# Substitutions in a minibinder against an ethanolamine utilization protein

The binder covers a largely hydrophobic surface on an ethanolamine utilization protein from Bacilli: the N-terminal helix, a patch built around a methionine and a phenylalanine, and a helix and strands near the C-terminus. Every structure and binding outcome here comes from prediction, and none from measurement.

Target: MNVQQLQQLIQEIVTTFVQPKKRLLIVHPHTTISLKQMETLSSYCTVEEWQEGTDATNIPQMFYDAIVFLEVDQVFIIASAQGLPNSPATLFLADLLLRGEPAVLVPQQKMAEVMTAKQPNAYSSMLQKHMESLKTFGCDLQLFSQLIPSIKATRQDLSFADQQTVYITEEMIRTFQGQQLVIPATTRLTPLALDVLQEKGITIQRK

Starting design: MSEYEKRLFEFKKKVLEGTLSEEEMEKETEKFFLIYLMLMSRYIDSGSEEDYEEAMNFIIFLLKVVQKYERIQKAKEAAQ

The binder has 80 residues in three helices. Helix 1 lies against target Met62 and Phe63, helix 2 spans the target's N-terminal helix and C-terminal region, and helix 3 reaches both the N-terminal helix and the Met62 patch. Each step substitutes binder residues in the template, the best design so far, and is judged against it.

## Step 1: Met25Val/Met40Val

In helix 2, Met25 touches target Val3, while Met40 meets target Phe17 and Val182. The variant is predicted to bind far worse and is dropped. It cannot be placed reliably on the target. Valine's shorter reach and low helix propensity may be responsible, at either position.

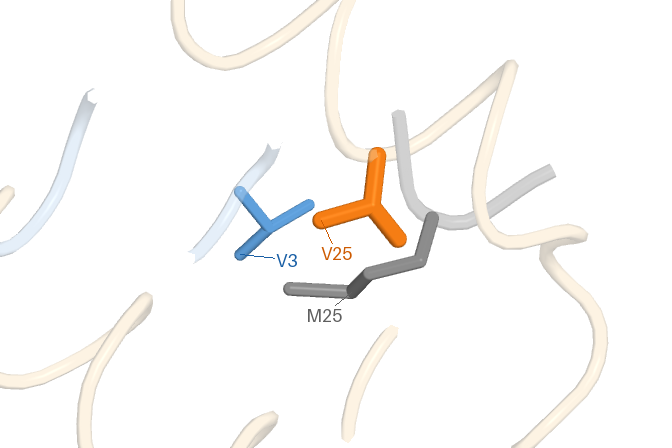
Met25Val beside target Val3, with the old side chain gray, the new one orange and target residues blue. In every panel, a dashed line is a polar contact in that particular model; only those that persist from model to model count as bonds in the text.

## Step 2: Lys12Tyr/Glu30Met

Lys12 in helix 1 rests on target Met62, and Glu30 in helix 2 on target Met172. Predicted binding is improved, and both substitutions enter the template. Tyr12 and Met30 keep those partners, and Met30 adds target Leu6. Uncharged side chains probably suit these nonpolar neighbours better, though their contributions cannot be separated.

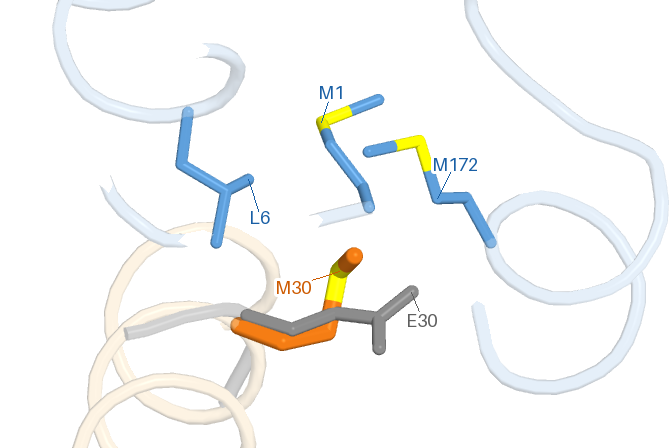
Glu30Met with target Met1, Leu6 and Met172.

## Step 3: Phe61Glu/Gln67Asn

In helix 3, Phe61 contacts target Arg23 and Phe63, while Gln67 grazes target Gln7, Gln11, Asp157 and Leu158. Predicted binding is essentially unchanged, so the template stays. Glu61 forms a salt bridge with target Arg23, and Asn67 hydrogen-bonds to target Gln7 and the Leu158 backbone. The cost of shedding water may cancel these polar gains.

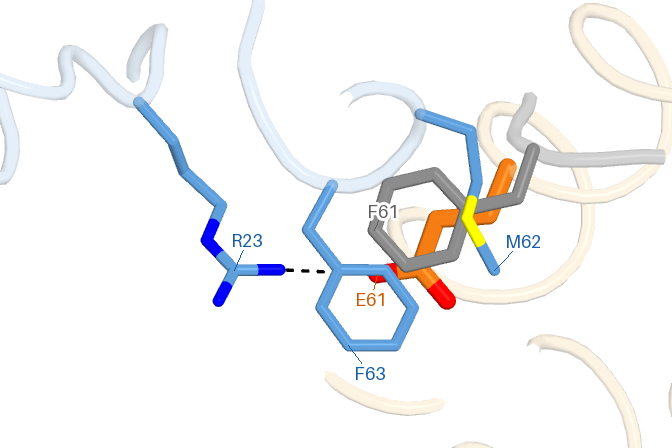
Phe61Glu with target Arg23, Met62 and Phe63.

## Step 4: Thr29Phe/Lys64Met

Thr29 in helix 2 touches target Leu6. Lys64 in helix 3 pairs with target Asp65 and hydrogen-bonds to the target backbone at Met62 and Tyr64. The predicted effect is negative, and neither substitution is kept. Phe29 adds target Ile10, but Met64 retains only packing against target Met62. Losing lysine's polar bonds is a likely cause, although the bulk of Phe29 could also matter.

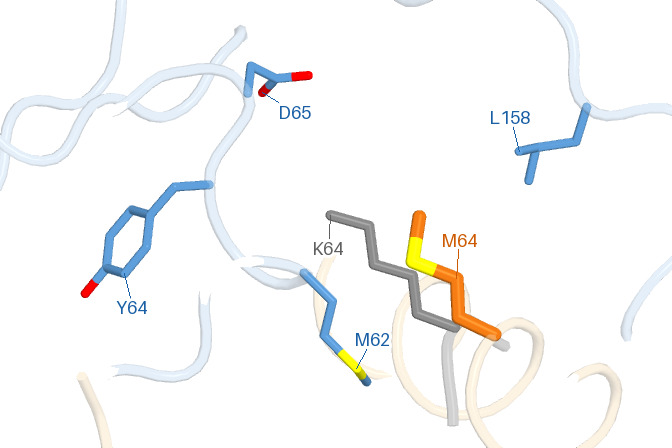
Lys64Met with target Met62, Tyr64, Asp65 and Leu158.

## Step 5: Leu37Ile/Met40Tyr

On successive turns of helix 2, Leu37 meets target Phe176 and Leu181, and Met40 meets target Phe17 and Val182. The result is a far poorer predicted binder and is discarded. No dependable model of the complex emerges to show why. Both variants that replace Met40 fare this way, hinting that its flexible chain matters, but it is never changed alone.

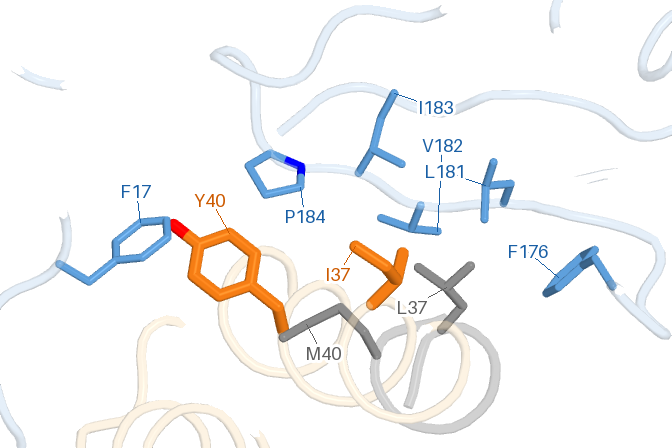
Leu37Ile/Met40Tyr with target Phe17, Phe176, Leu181 and Val182.

## Step 6: Leu34Gly

Leu34 in helix 2 leans on target Met172. The variant is predicted to bind about as well, and the template keeps leucine. Gly34 has no consistent contact with the target, which suggests that the leucine contributes little here.

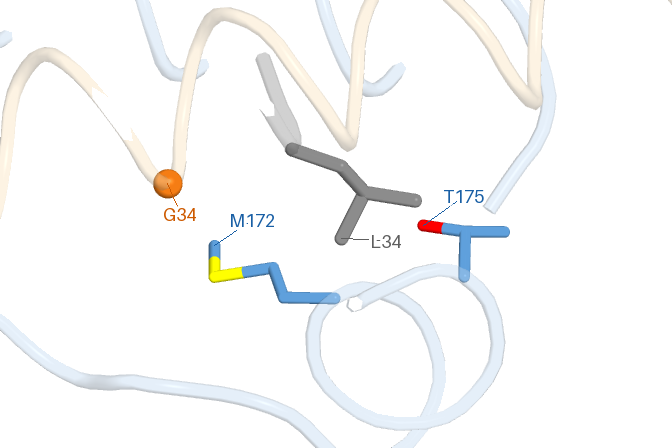
Leu34Gly with target Met172 and Thr175.

## Step 7: Phe61Gly

The ring of binder Phe61 lies against target Arg23 and Phe63. The glycine variant is a better predicted binder and becomes the template. Gly61 hardly reaches the target, but in helix 1 Leu8 gains target Phe63 and Phe9 gains target Asn58. Removing the side chain may let helix 1 settle against this patch, giving room that glutamate does not.

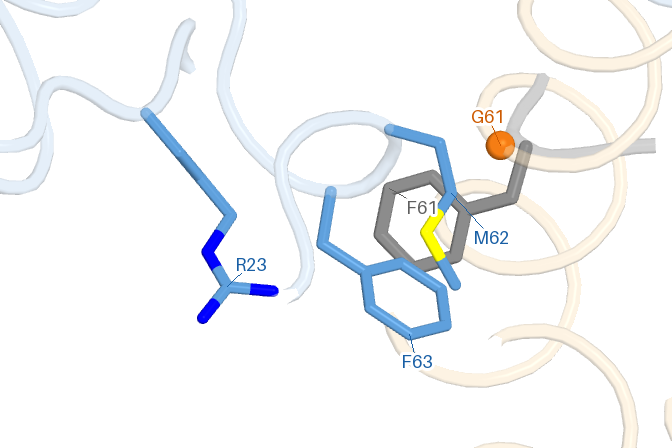
Phe61Gly with target Arg23, Met62 and Phe63.

## Step 8: Tyr36Phe/Tyr52Val

Tyr36 in helix 2 contacts target Ile13, while Tyr52 in helix 3 covers target Val18 and hydrogen-bonds to its backbone. This pair is inferior by the score and is set aside. Phe36 still meets target Ile13, whereas Val52 has no lasting target contact, making position 52 the likelier source of the loss.

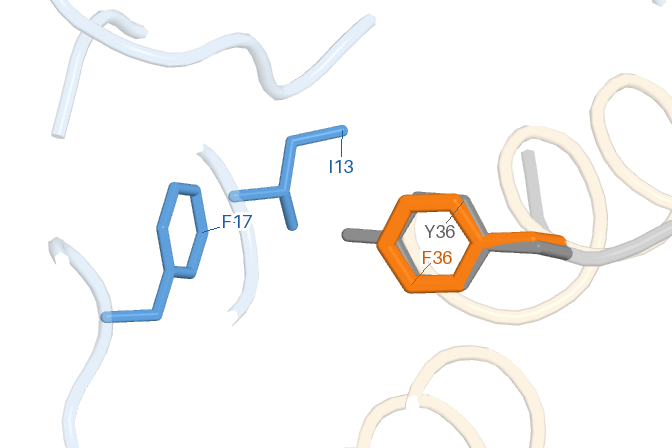
Tyr36Phe with target Ile13 and Phe17.

## Step 9: Leu16Val/Ile44Leu

Leu16 in helix 1 just brushes target Arg99 and Glu101, and Ile44 in helix 2 sits on target Gln180 and Val182. The predicted effect is about neutral, leaving the template as it is. Val16 remains marginal, while Leu44 keeps the old partners and adds target Gln205. These conservative exchanges probably alter the fit very little.

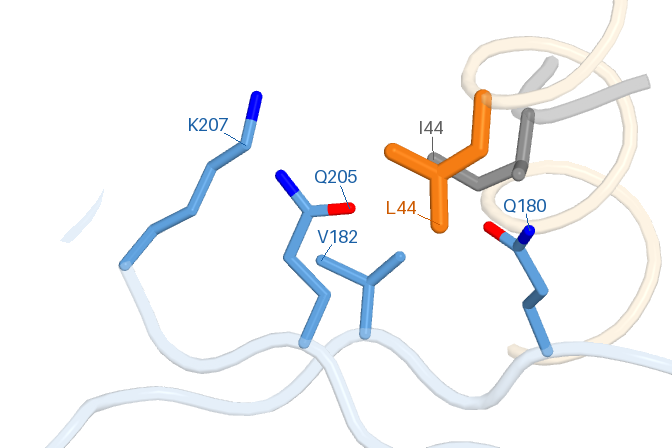
Ile44Leu with target Gln180, Val182, Gln205 and Lys207.

## Step 10: Ile60Lys

Ile60 in helix 3 nestles against target Val14, Pro20 and Arg155. Predicted binding is reduced, so isoleucine stays. Lys60 keeps target Val14 and Pro20 and forms a salt bridge with target Asp65, but binder Lys64 loses its own bridge to that residue. The lysine seems merely to take over an existing ion pair while bringing charge to a largely nonpolar site.

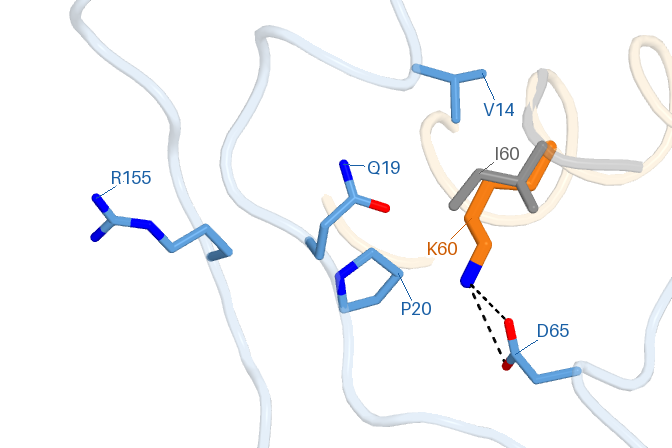
Ile60Lys with target Val14, Pro20, Asp65 and Arg155.

## Step 11: Phe33Leu

Phe33 in helix 2 reaches target Leu9, Ile10, Ile13 and Met172. The variant is roughly level by the score and is not adopted. Leu33 holds on to target Leu9 and Met172 only, so the aromatic ring appears dispensable despite its wider reach.

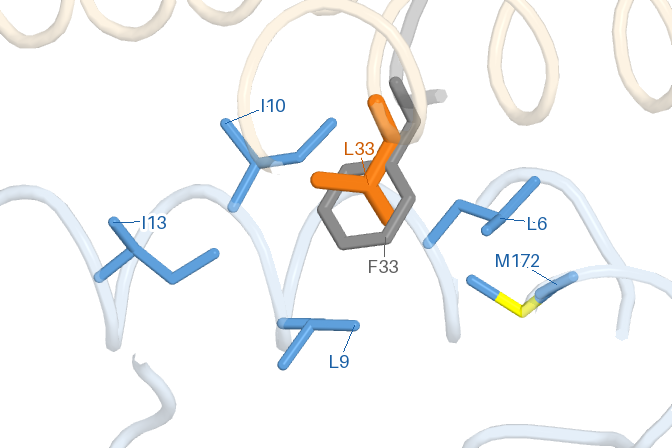
Phe33Leu with target Leu9, Ile10, Ile13 and Met172.

## Step 12: Phe9Tyr/Leu34Gly

Phe9 in helix 1 fits against target Asn58, Ile59, Pro60 and Met62, and binder Leu34 touches target Met172. The pair is predicted to bind worse and is dropped. Tyr9 hydrogen-bonds to the backbone of target Thr57 but loses Asn58 and Ile59, while Gly34 again lacks a stable contact. Since Leu34Gly alone is neutral on an earlier template, the likelier cause is the added hydroxyl shifting the ring.

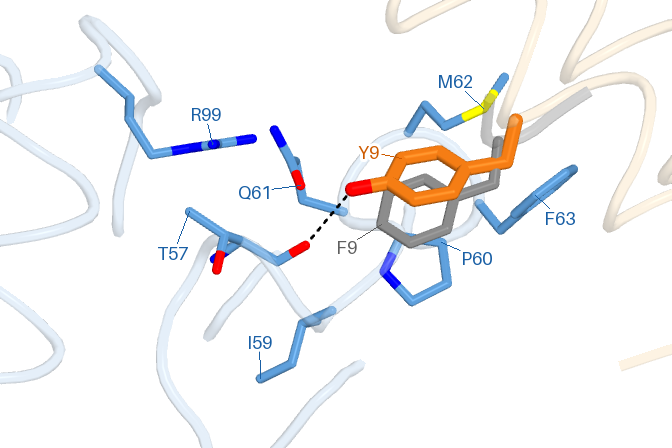
Phe9Tyr with target Thr57, Ile59, Pro60 and Met62.

## Step 13: Phe33Ile/Leu34Gly

Binder Phe33 and Leu34 share target Met172, and Phe33 also meets target Leu9, Ile10 and Ile13. The variant is a far better predicted binder, and both substitutions join the template. Ile33 contacts target Ile10 and Met172, with Gly34 only skimming the latter. Binder Glu26, Leu37 and Gln67 gain target Leu6, Ile168 and Leu158 respectively, though some other contacts are lost. Less bulk may let helix 2 seat differently. Ile33 is never tried alone, so the gain belongs to the pair.

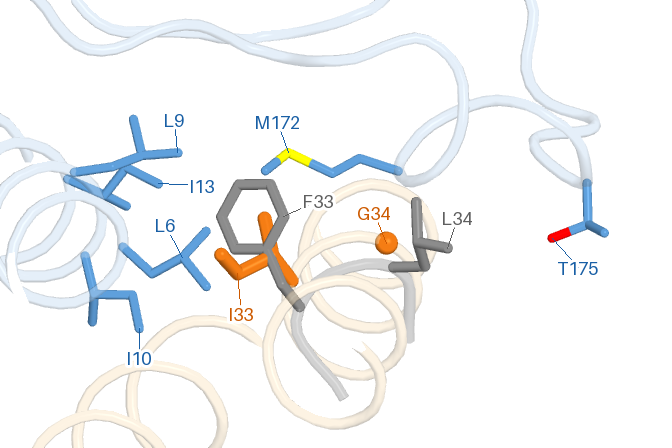
Phe33Ile/Leu34Gly with target Leu9, Ile10, Ile13 and Met172.

## Step 14: Phe9Thr

Binder Phe9 lies along target Asn58, Ile59, Pro60 and Met62. The predicted effect is strongly negative, and phenylalanine is retained. Thr9 makes only glancing contact, and new hydrogen bonds elsewhere do not compensate. A small polar side chain probably cannot fill the space the ring leaves.

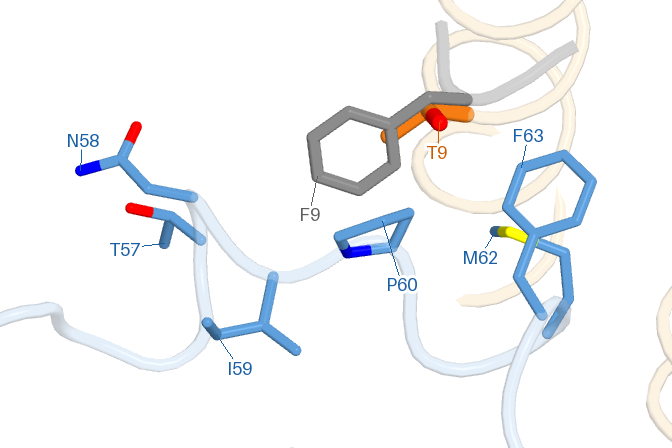
Phe9Thr with target Asn58, Ile59, Pro60 and Met62.

## Step 15: Ile44Leu

Binder Ile44, now substituted alone, rests on target Gln180 and Val182. Predicted binding is about the same, and the template stands. Leu44 touches the same residues, suggesting that this target strand accepts either aliphatic shape.

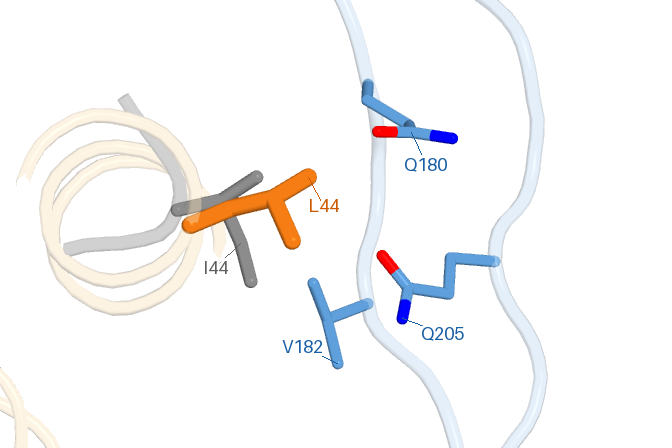
Ile44Leu with target Gln180, Val182 and Gln205.

## Step 16: Phe9Met/Gly61Phe

Binder Phe9 covers target Asn58 to Pro60 and Met62, while Gly61 scarcely meets target Met62 and Phe63. Predicted binding is greatly reduced, and the pair is rejected. Met9 keeps only target Pro60. Phe61 contacts target Met62 and Phe63, and binder Leu8 loses the latter. Both substitutions may loosen helix 1, in line with steps 7 and 14.

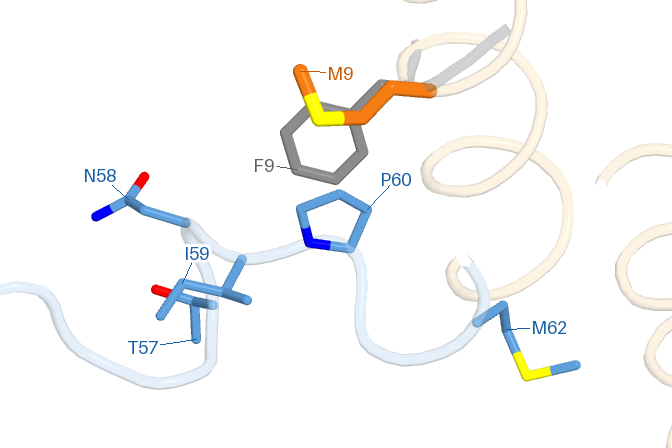
Phe9Met with target Asn58, Ile59, Pro60 and Met62.

## Final design: Lys12Tyr/Glu30Met/Phe33Ile/Leu34Gly/Phe61Gly

The best design is the template from step 13. It is predicted to bind far better than the start, and its interface is modelled with confidence.

Final sequence: MSEYEKRLFEFYKKVLEGTLSEEEMEKETMKFIGIYLMLMSRYIDSGSEEDYEEAMNFIIGLLKVVQKYERIQKAKEAAQ

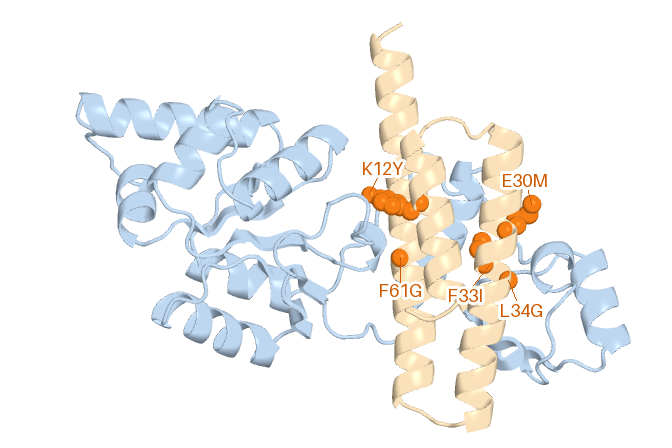
The final complex, with the target pale blue, the binder pale orange and side chains that differ from the start as orange spheres.

## What this target wants from a binder

Around target Pro60 and Met62, the predictions favor phenylalanine at binder position 9 and glycine at 61. Near the target's N-terminal helix and Met172, they favor binder Ile33 paired with Gly34, and nonpolar Met30, which arrives together with Tyr12 at the Met62 patch. Binder position 60 does better with isoleucine than lysine, while 44 takes isoleucine or leucine.

On weaker evidence from paired substitutions, the predictions favor keeping binder Leu37 and Met40 for hydrophobic packing, Tyr52 for its ring and hydrogen bond, and Lys64 for its charge opposite target Asp65. They argue against replacing binder Phe9, restoring a ring at 61, or adding a lysine that competes with Lys64. Overall, they reward well-fitted nonpolar side chains more than extra hydrogen bonds or salt bridges.